The nanobody covers a patch of a putative aspartyl protease from Armatimonas, made up of a short helix, the loop that follows it and the edges of neighbouring strands. Acidic side chains lie there alongside aromatic and aliphatic ones and stretches of accessible backbone.

The target sequence, which may be one domain of the protein: MTALRLESGLLFVSLKLRFAGREEMVYGALLDTGSASTVITAHVADRLGIEPASTDSLRRLQGIGGAEWVYTKQIESLQVGLLFLNLPEIEVSGSDYGFGIEAILGTDFLLSVGAVLDLRNLTISAL

The starting nanobody: DVQLQASGGGSVQAGGSLRLSCVASQNISSMLFLGWYRQVPGSQRERVALIFVEYITYAGSVEGRFTISRDNAKNSIYLQMNNLKPEDSAVYYCRAFSDSAYWGQGTQVTVSS

The two are predicted to dock like this:
Amino acid sequence: MTALRLESGLLFVSLKLRFAGREEMVYGALLDTGSASTVITAHVADRLGIEPASTDSLRRLQGIGGAEWVYTKQIESLQVGLLFLNLPEIEVSGSDYGFGIEAILGTDFLLSVGAVLDLRNLTISAL
Amino acid sequence: DVQLQASGGGSVQAGGSLRLSCVASQNISSMLFLGWYRQVPGSQRERVALIFVEYITYAGSVEGRFTISRDNAKNSIYLQMNNLKPEDSAVYYCRAFSDSAYWGQGTQVTVSS
Repeated sequence: MTALRLESGLLFVSLKLRFAGREEMVYGALLDTGSASTVITAHVADRLGIEPASTDSLRRLQGIGGAEWVYTKQIESLQVGLLFLNLPEIEVSGSDYGFGIEAILGTDFLLSVGAVLDLRNLTISAL
Repeated sequence: DVQLQASGGGSVQAGGSLRLSCVASQNISSMLFLGWYRQVPGSQRERVALIFVEYITYAGSVEGRFTISRDNAKNSIYLQMNNLKPEDSAVYYCRAFSDSAYWGQGTQVTVSS
């Protein structure tokens, strides 16, 4: 069971990411059930030593606020409290989402781990 | 098909500065990744600096000393190298990529102690 933080009507969670022997905590992850994919900013990727390669897949994400380009990377793990994915594919954005947002936690993760969101108590857990 | 022409290398004493330039044969404003890489004999090319959309990143060994920039009007990418060290001696390559990837020819930088 992991606490969600409510800030200005938005839900935030802490992520733990591992890549190439590095581990980073990301506290500014927006929990977004409206996003199909999990995205980190290029700044977070840089801290993990993630580098774009010409062989990485490129995707254009289309949203209400416009389009952005991301590249994909397989990382060692993505974890929220006890919720854990091994070797997930994530997306890296070169865009700045604004102050406080360093990642977007999408339904690719939430569905894969069987997450339960308790908005009354502001928690995320597994079944 | 994009051709990249790198220049500005040379010999300099430690503590000195150099500015590398890279001119593209075509418009680079739509390229997602623009960067500088370097290689010493017997090693793989390593990233020195990279522009990805709005984000700029540097190798830890050059951060604070090197600055990458672009000038879309001149189809050019630059690397300002300050406080150069002998460890910075290498062949420097510019690179542009999105769906396709392009390398410039190298320009030699030699830093004497």

All structures and effects here come from computation, and none from experiment. Numbering runs sequentially along each chain, with no antibody scheme, and every mutation is in the binder.

At the start, the binder's CDR1 sets Leu32 against target Leu58 and Trp69, and Phe33 against target Pro52, Leu58 and Tyr71. In CDR2, Phe52 lies across target Tyr71 and Val92 to Gly94, while Tyr55 and Thr57 hydrogen-bond to Asp46 on the target's helix. Framework Arg47 forms a salt bridge with target Glu51, and CDR3 reaches target Ser54 through Phe97.

Bottom line on Leu32Tyr with Glu54Ser: poorer predicted binding than the starting design. Tyr32 keeps target Trp69 but loses Leu58. Ser54 still hydrogen-bonds to target Gly94, but the backbone-to-backbone pairing that Glu54 made there is gone, as is its bond to the backbone of target Asp96. Either mutation could be responsible, and neither is kept.

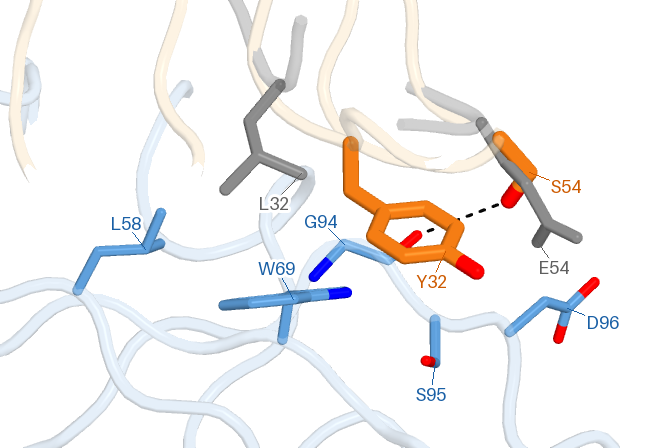
Leu32Tyr and Glu54Ser near target Leu58, Trp69, Gly94 and Asp96, with old side chains in gray, new ones in orange and target residues in blue. Each close-up shows one of several predicted models, with close polar atoms joined by dashes; only those that persist from model to model count as bonds in the text.

With Ser98Gly and Asp99Gly introduced, the predicted affinity rises, and this becomes the best design so far. Both positions only graze the target, before and after. The changes are elsewhere: binder Phe33 and Tyr37 now meet target Glu51, Tyr37 with a hydrogen bond, while a few CDR2 contacts lapse, including Thr57's bond to target Asp46. The glycines may let CDR3 settle differently, and losing a carboxylate near target Asp56 may also help.

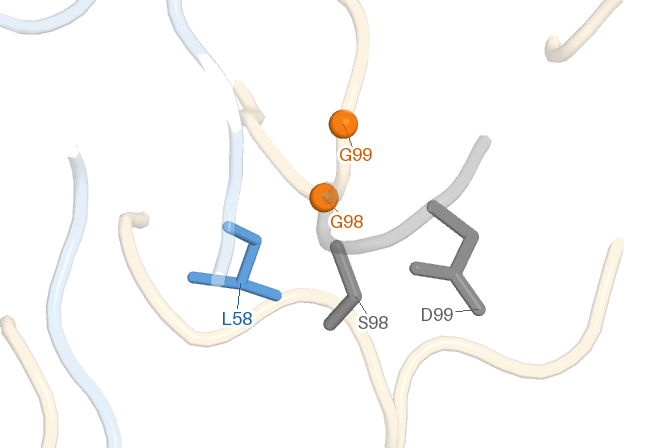
Ser98Gly and Asp99Gly beside target Leu58.

The verdict on Phe97Arg with Ser100Lys is greatly reduced binding in the prediction. In the best design so far, Phe97 rests on target Pro52, Asp56 and Leu58. Arg97 merely brushes that region, Lys100 finds no stable partner, and the new contacts with target Glu51 disappear. Positive charge seems a poor substitute for a ring here, despite the nearby acids.

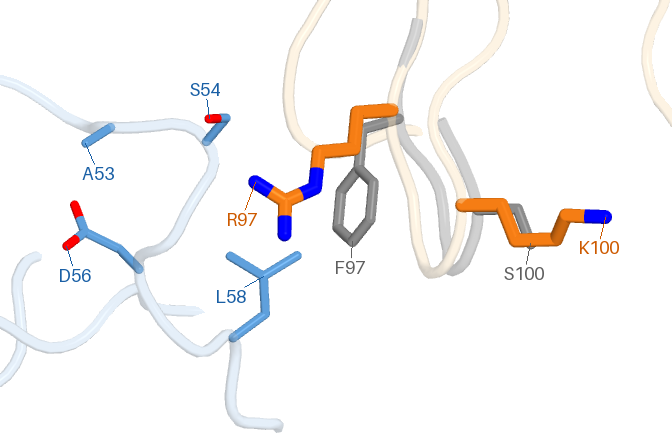
Phe97Arg and Ser100Lys near target Ala53, Ser54, Asp56 and Leu58, with the old binder laid onto the new pose.

Computed for Leu32Phe with Phe52Asp: much weaker binding. The complex cannot be modelled reliably, so there are no new contacts to read. Asp52 would put a charge where a ring covered target Tyr71 and Val92, which is plausibly costly, though the bulkier Phe32 may contribute.

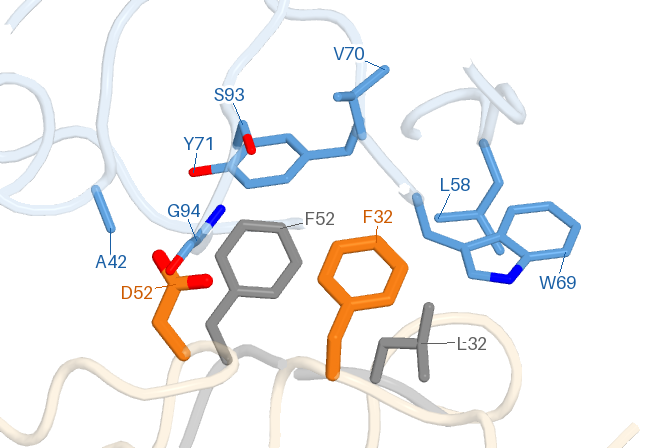
Leu32Phe and Phe52Asp with target Leu58, Trp69, Tyr71 and Gly94.

Bottom line on Phe52Tyr with Ala101Arg: far poorer predicted binding. Again no trustworthy arrangement emerges. Binder Ala101 had a backbone hydrogen bond to target Ser54, and a long arginine might disturb that approach, but its effect cannot be separated from that of the added hydroxyl on residue 52.

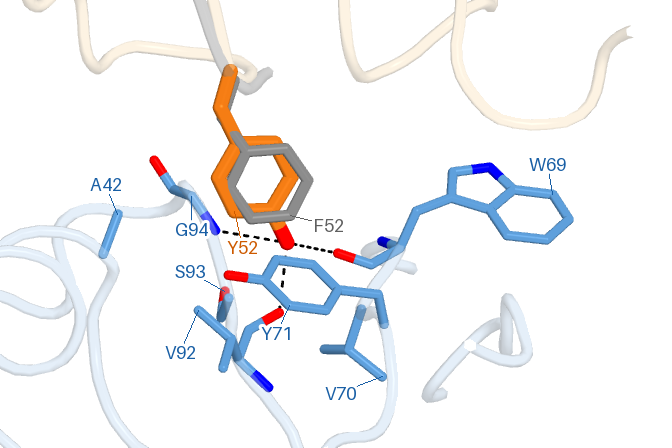
Phe52Tyr with target Tyr71, Val92, Ser93 and Gly94.

With Gly98Met introduced on its own, the predicted affinity falls sharply. Where glycine only skimmed target Leu58, methionine reaches target Trp69, but binder Phe33 and Tyr37 lose their hold on target Glu51. A larger side chain here probably shifts the binder's seating, at a cost the new hydrophobic contact does not repay.

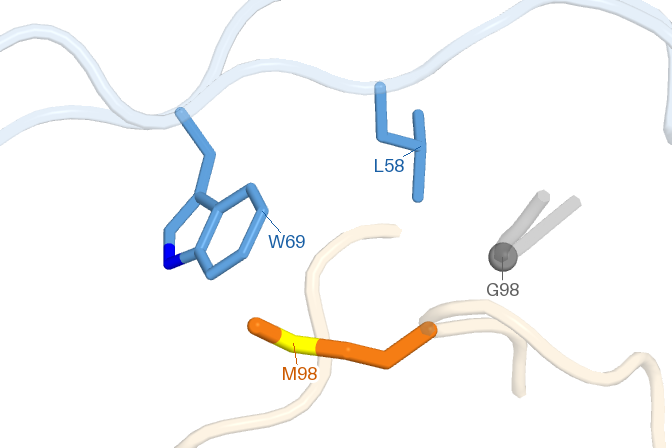
Gly98Met beside target Leu58 and Trp69.

The verdict on Phe97Trp is improved binding in the prediction, and it is carried forward with the two glycines. Trp97 retains target Pro52, Asp56 and Leu58, extends to Ser57 and Tyr71, and hydrogen-bonds to the backbone of target Ala53. The indole offers both a wider face and an NH donor, which apparently outweighs the loss of binder Ala101's bond to target Ser54.

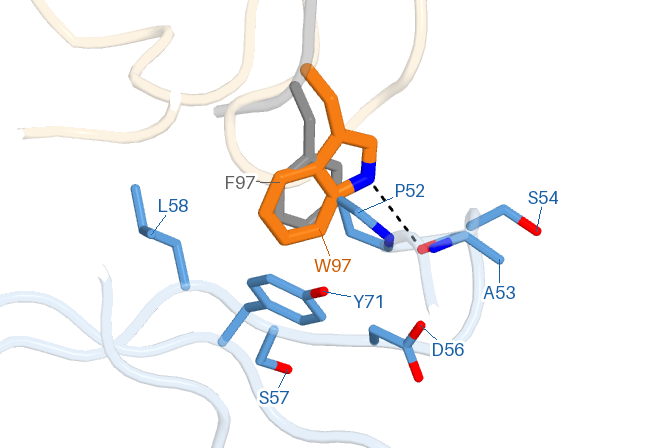
Phe97Trp among target Pro52, Ala53, Asp56, Ser57, Leu58 and Tyr71.

Computed for Ser30Arg with Thr57Ile: much weaker binding than the Trp97 design. Arg30 makes no lasting contact. Ile57 presses against target Ala42, His43 and Asp46, where threonine made only glancing contact with Asp46, and binder Tyr55 loses both its packing and its hydrogen bond to that aspartate. The isoleucine may be crowding out a better partner for the helix.

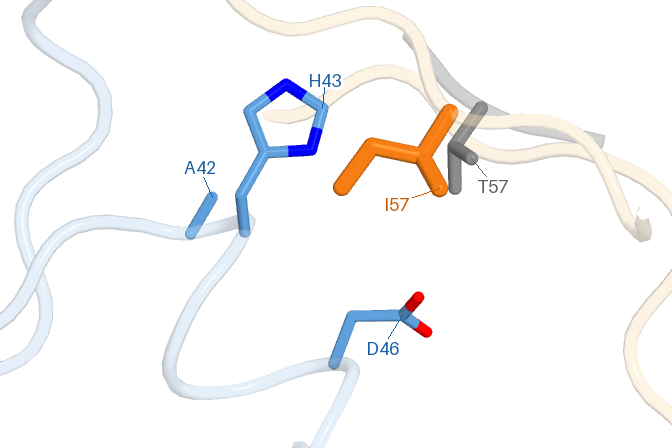
Thr57Ile against target Ala42, His43 and Asp46.

Bottom line on Phe52Gln with Tyr55Thr: far poorer predicted binding. Gln52 keeps only target Ala42, giving up Tyr71 and Val92 to Gly94. Thr55 finds hydrogen bonds to target Gly94 but abandons Asp46, and binder Arg47 loses its salt bridge to target Glu51. The new polar contacts do not appear to make up for the surface the two rings covered.

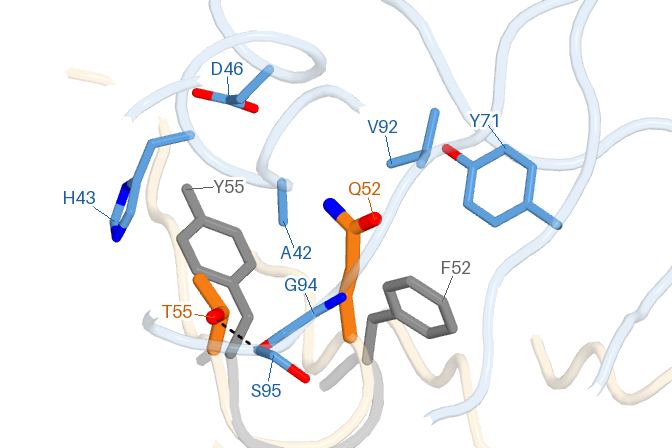
Phe52Gln and Tyr55Thr with target Ala42, His43, Asp46, Tyr71 and Gly94.

With Phe52Leu and Trp97Ile introduced, the predicted affinity drops steeply. No dependable model of the complex results. Both replacements are hydrophobic, so that property alone seems insufficient for at least one of these sites. Branched chains lack the flat faces of the rings, and isoleucine cannot supply Trp97's hydrogen bond.

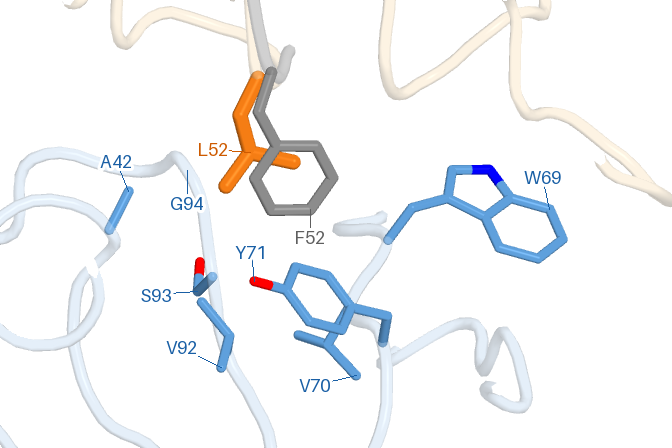
Phe52Leu with target Ala42, Tyr71, Val92 and Gly94.

The verdict on Glu54Gly is reduced binding in the prediction. The backbone pairing with target Gly94 gives way to a faint contact. Glycine has the same backbone groups, so the effect is presumably indirect, with the side chain helping to hold the shape of this CDR2 turn.

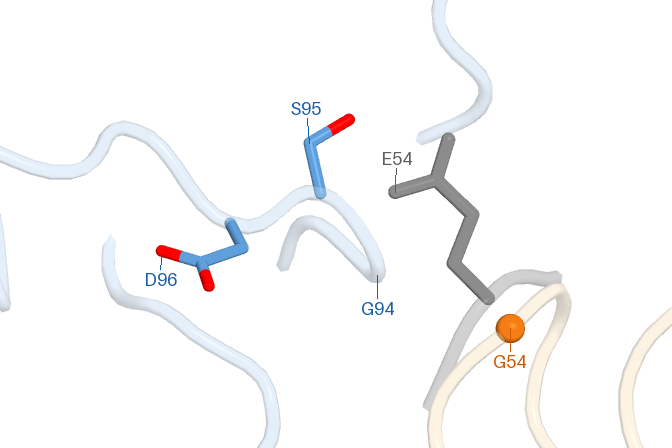
Glu54Gly beside target Gly94, Ser95 and Asp96.

Computed for Leu32Ile with Phe33Thr: weaker binding. Ile32 keeps target Leu58 and Trp69 and adds Tyr71, whereas Thr33 holds target Pro52 but no longer reaches Glu51. Binder Glu54 also loses its pairing with target Gly94. The smaller residue 33 is the likelier cause, though it is not tested alone.

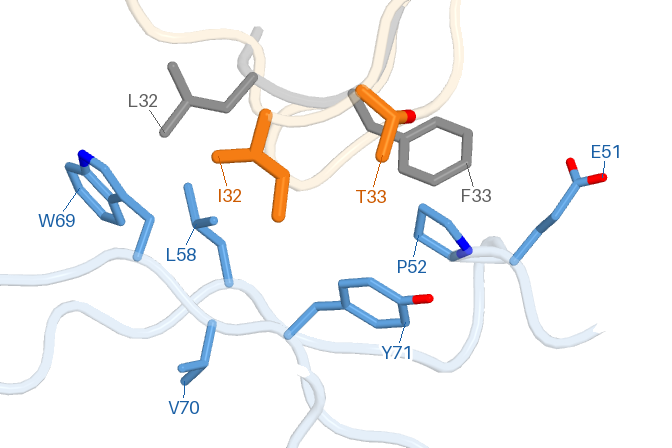
Leu32Ile and Phe33Thr with target Glu51, Pro52, Leu58, Trp69 and Tyr71.

Bottom line on Phe33Asp with Phe52Tyr: poorer predicted binding. Tyr52 preserves the phenylalanine's contacts and adds a hydrogen bond to the backbone of target Val92, so tyrosine can fit here. Asp33 loses target Glu51, and a salt bridge from binder Arg95 to that glutamate goes too, along with binder Glu54's backbone pairing. Placing one carboxylate near another is a plausible reason for the setback.

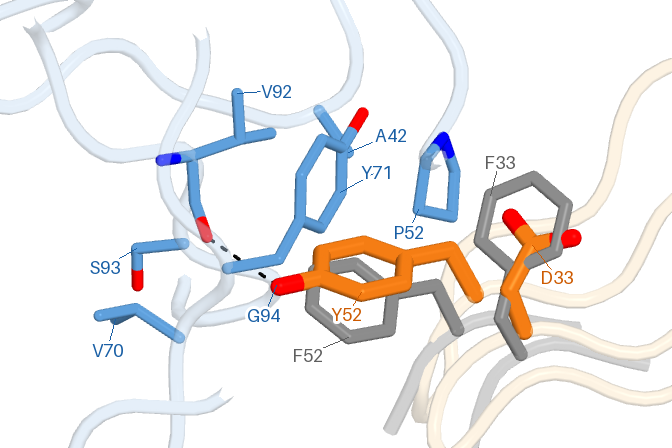
Phe33Asp and Phe52Tyr with target Pro52, Tyr71, Val92 and Gly94.

With Tyr55Phe and Gly98Asn introduced, the predicted affinity falls. Phe55 still lies on target Ala42, His43 and Asp46 but has no hydroxyl for the aspartate, which binder Thr57 now bonds instead. Asn98, like glycine, hardly meets target Leu58, and binder Glu54 again loses its backbone pairing. The missing hydroxyl or a less pliable CDR3 could account for the result.

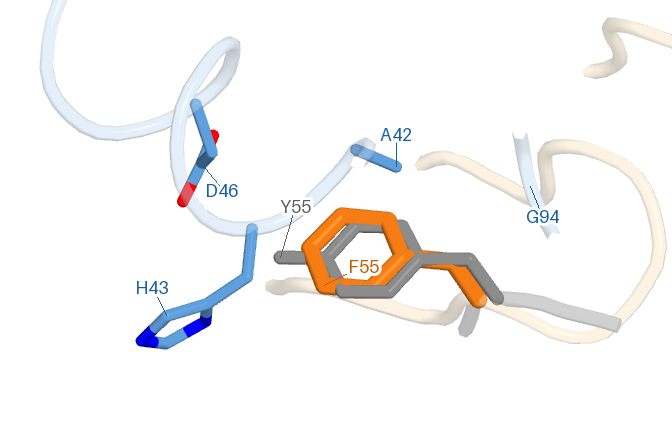
Tyr55Phe against target Ala42, His43 and Asp46.

The verdict on Phe52Gln with Thr57Asp is greatly reduced binding in the prediction. The binder cannot be placed with any certainty. Chemically, the pair removes the ring from target Tyr71 and brings a negative charge close to target Asp46, and either could do harm.

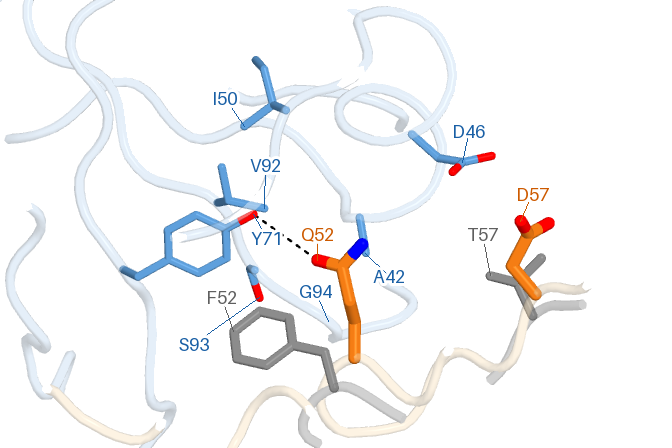
Phe52Gln and Thr57Asp with target Ala42, Asp46, Tyr71 and Val92.

Computed for Leu32Ser with Tyr55Phe: much weaker binding. Ser32 keeps target Leu58 but loses Trp69, and Phe55 again forfeits the hydrogen bond to target Asp46. The penalty is larger than when Phe55 was paired with Asn98, which suggests that hydrophobic bulk at binder position 32 matters.

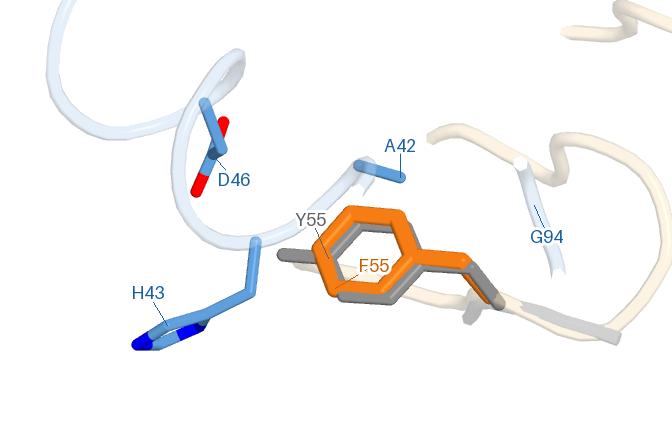
Tyr55Phe with target Ala42, His43, Asp46 and Gly94.

Bottom line on Ile28Met with Thr57Gly: greatly improved predicted binding, and both are kept. Residue 28 has no consistent target contact in either form, and Gly57, like threonine, only grazes target Asp46. Binder Phe52 trades target Val92 for Leu58, while Glu54's backbone pairing and Arg95's salt bridge are lost. These contacts do not explain the gain. Glycine may leave more room at the helix, or methionine may reshape CDR1.

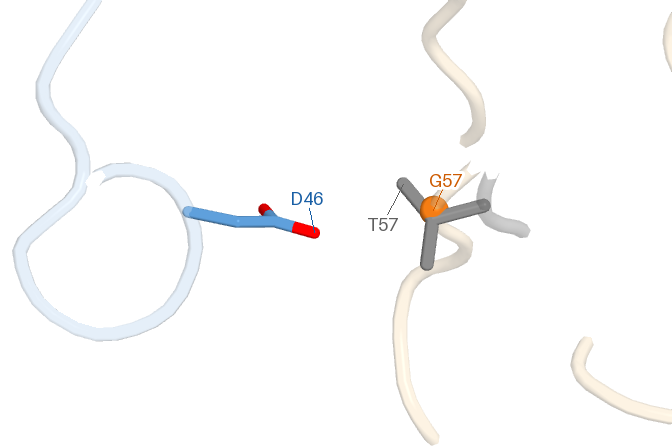
Thr57Gly beside target Asp46.

That variant is the best overall, carrying Ile28Met, Thr57Gly, Phe97Trp, Ser98Gly and Asp99Gly. Its interface is modelled with confidence, and it is predicted to bind far better than the starting nanobody.

The final sequence: DVQLQASGGGSVQAGGSLRLSCVASQNMSSMLFLGWYRQVPGSQRERVALIFVEYIGYAGSVEGRFTISRDNAKNSIYLQMNNLKPEDSAVYYCRAWGGSAYWGQGTQVTVSS

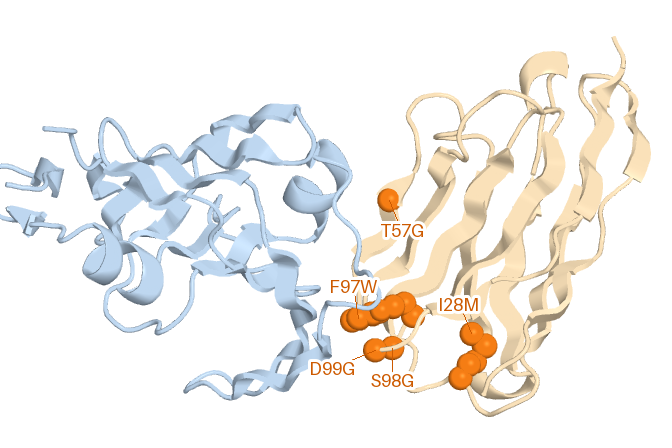
The whole final complex, with the target in pale blue, the binder in pale orange and the side chains that differ from the start as orange spheres.

For this target, the predictions favor aromatic side chains over the surface formed by its Pro52, Leu58 and Tyr71. The clearest case is tryptophan at binder position 97, which also hydrogen-bonds to the backbone of target Ala53. They favor keeping binder Phe33 and Phe52, with Leu32 against target Leu58 and Trp69, although those positions were only changed in pairs. The target's acids are best met by donors and positive charge in specific places: binder Tyr55 at Asp46, Tyr37 at Glu51, and Arg47 bridging both.

Around those anchors, the predictions favor glycine at binder positions 57, 98 and 99, Met28 alongside Gly57, and glutamate over glycine at 54. They disfavor trading the rings for small, aliphatic or charged residues, adding bulk at 57 or 98, and placing carboxylates near the target's Asp46 or Glu51. None of the variants that add an arginine or lysine is predicted to help, so an acidic patch is not in itself a reason to add positive charge.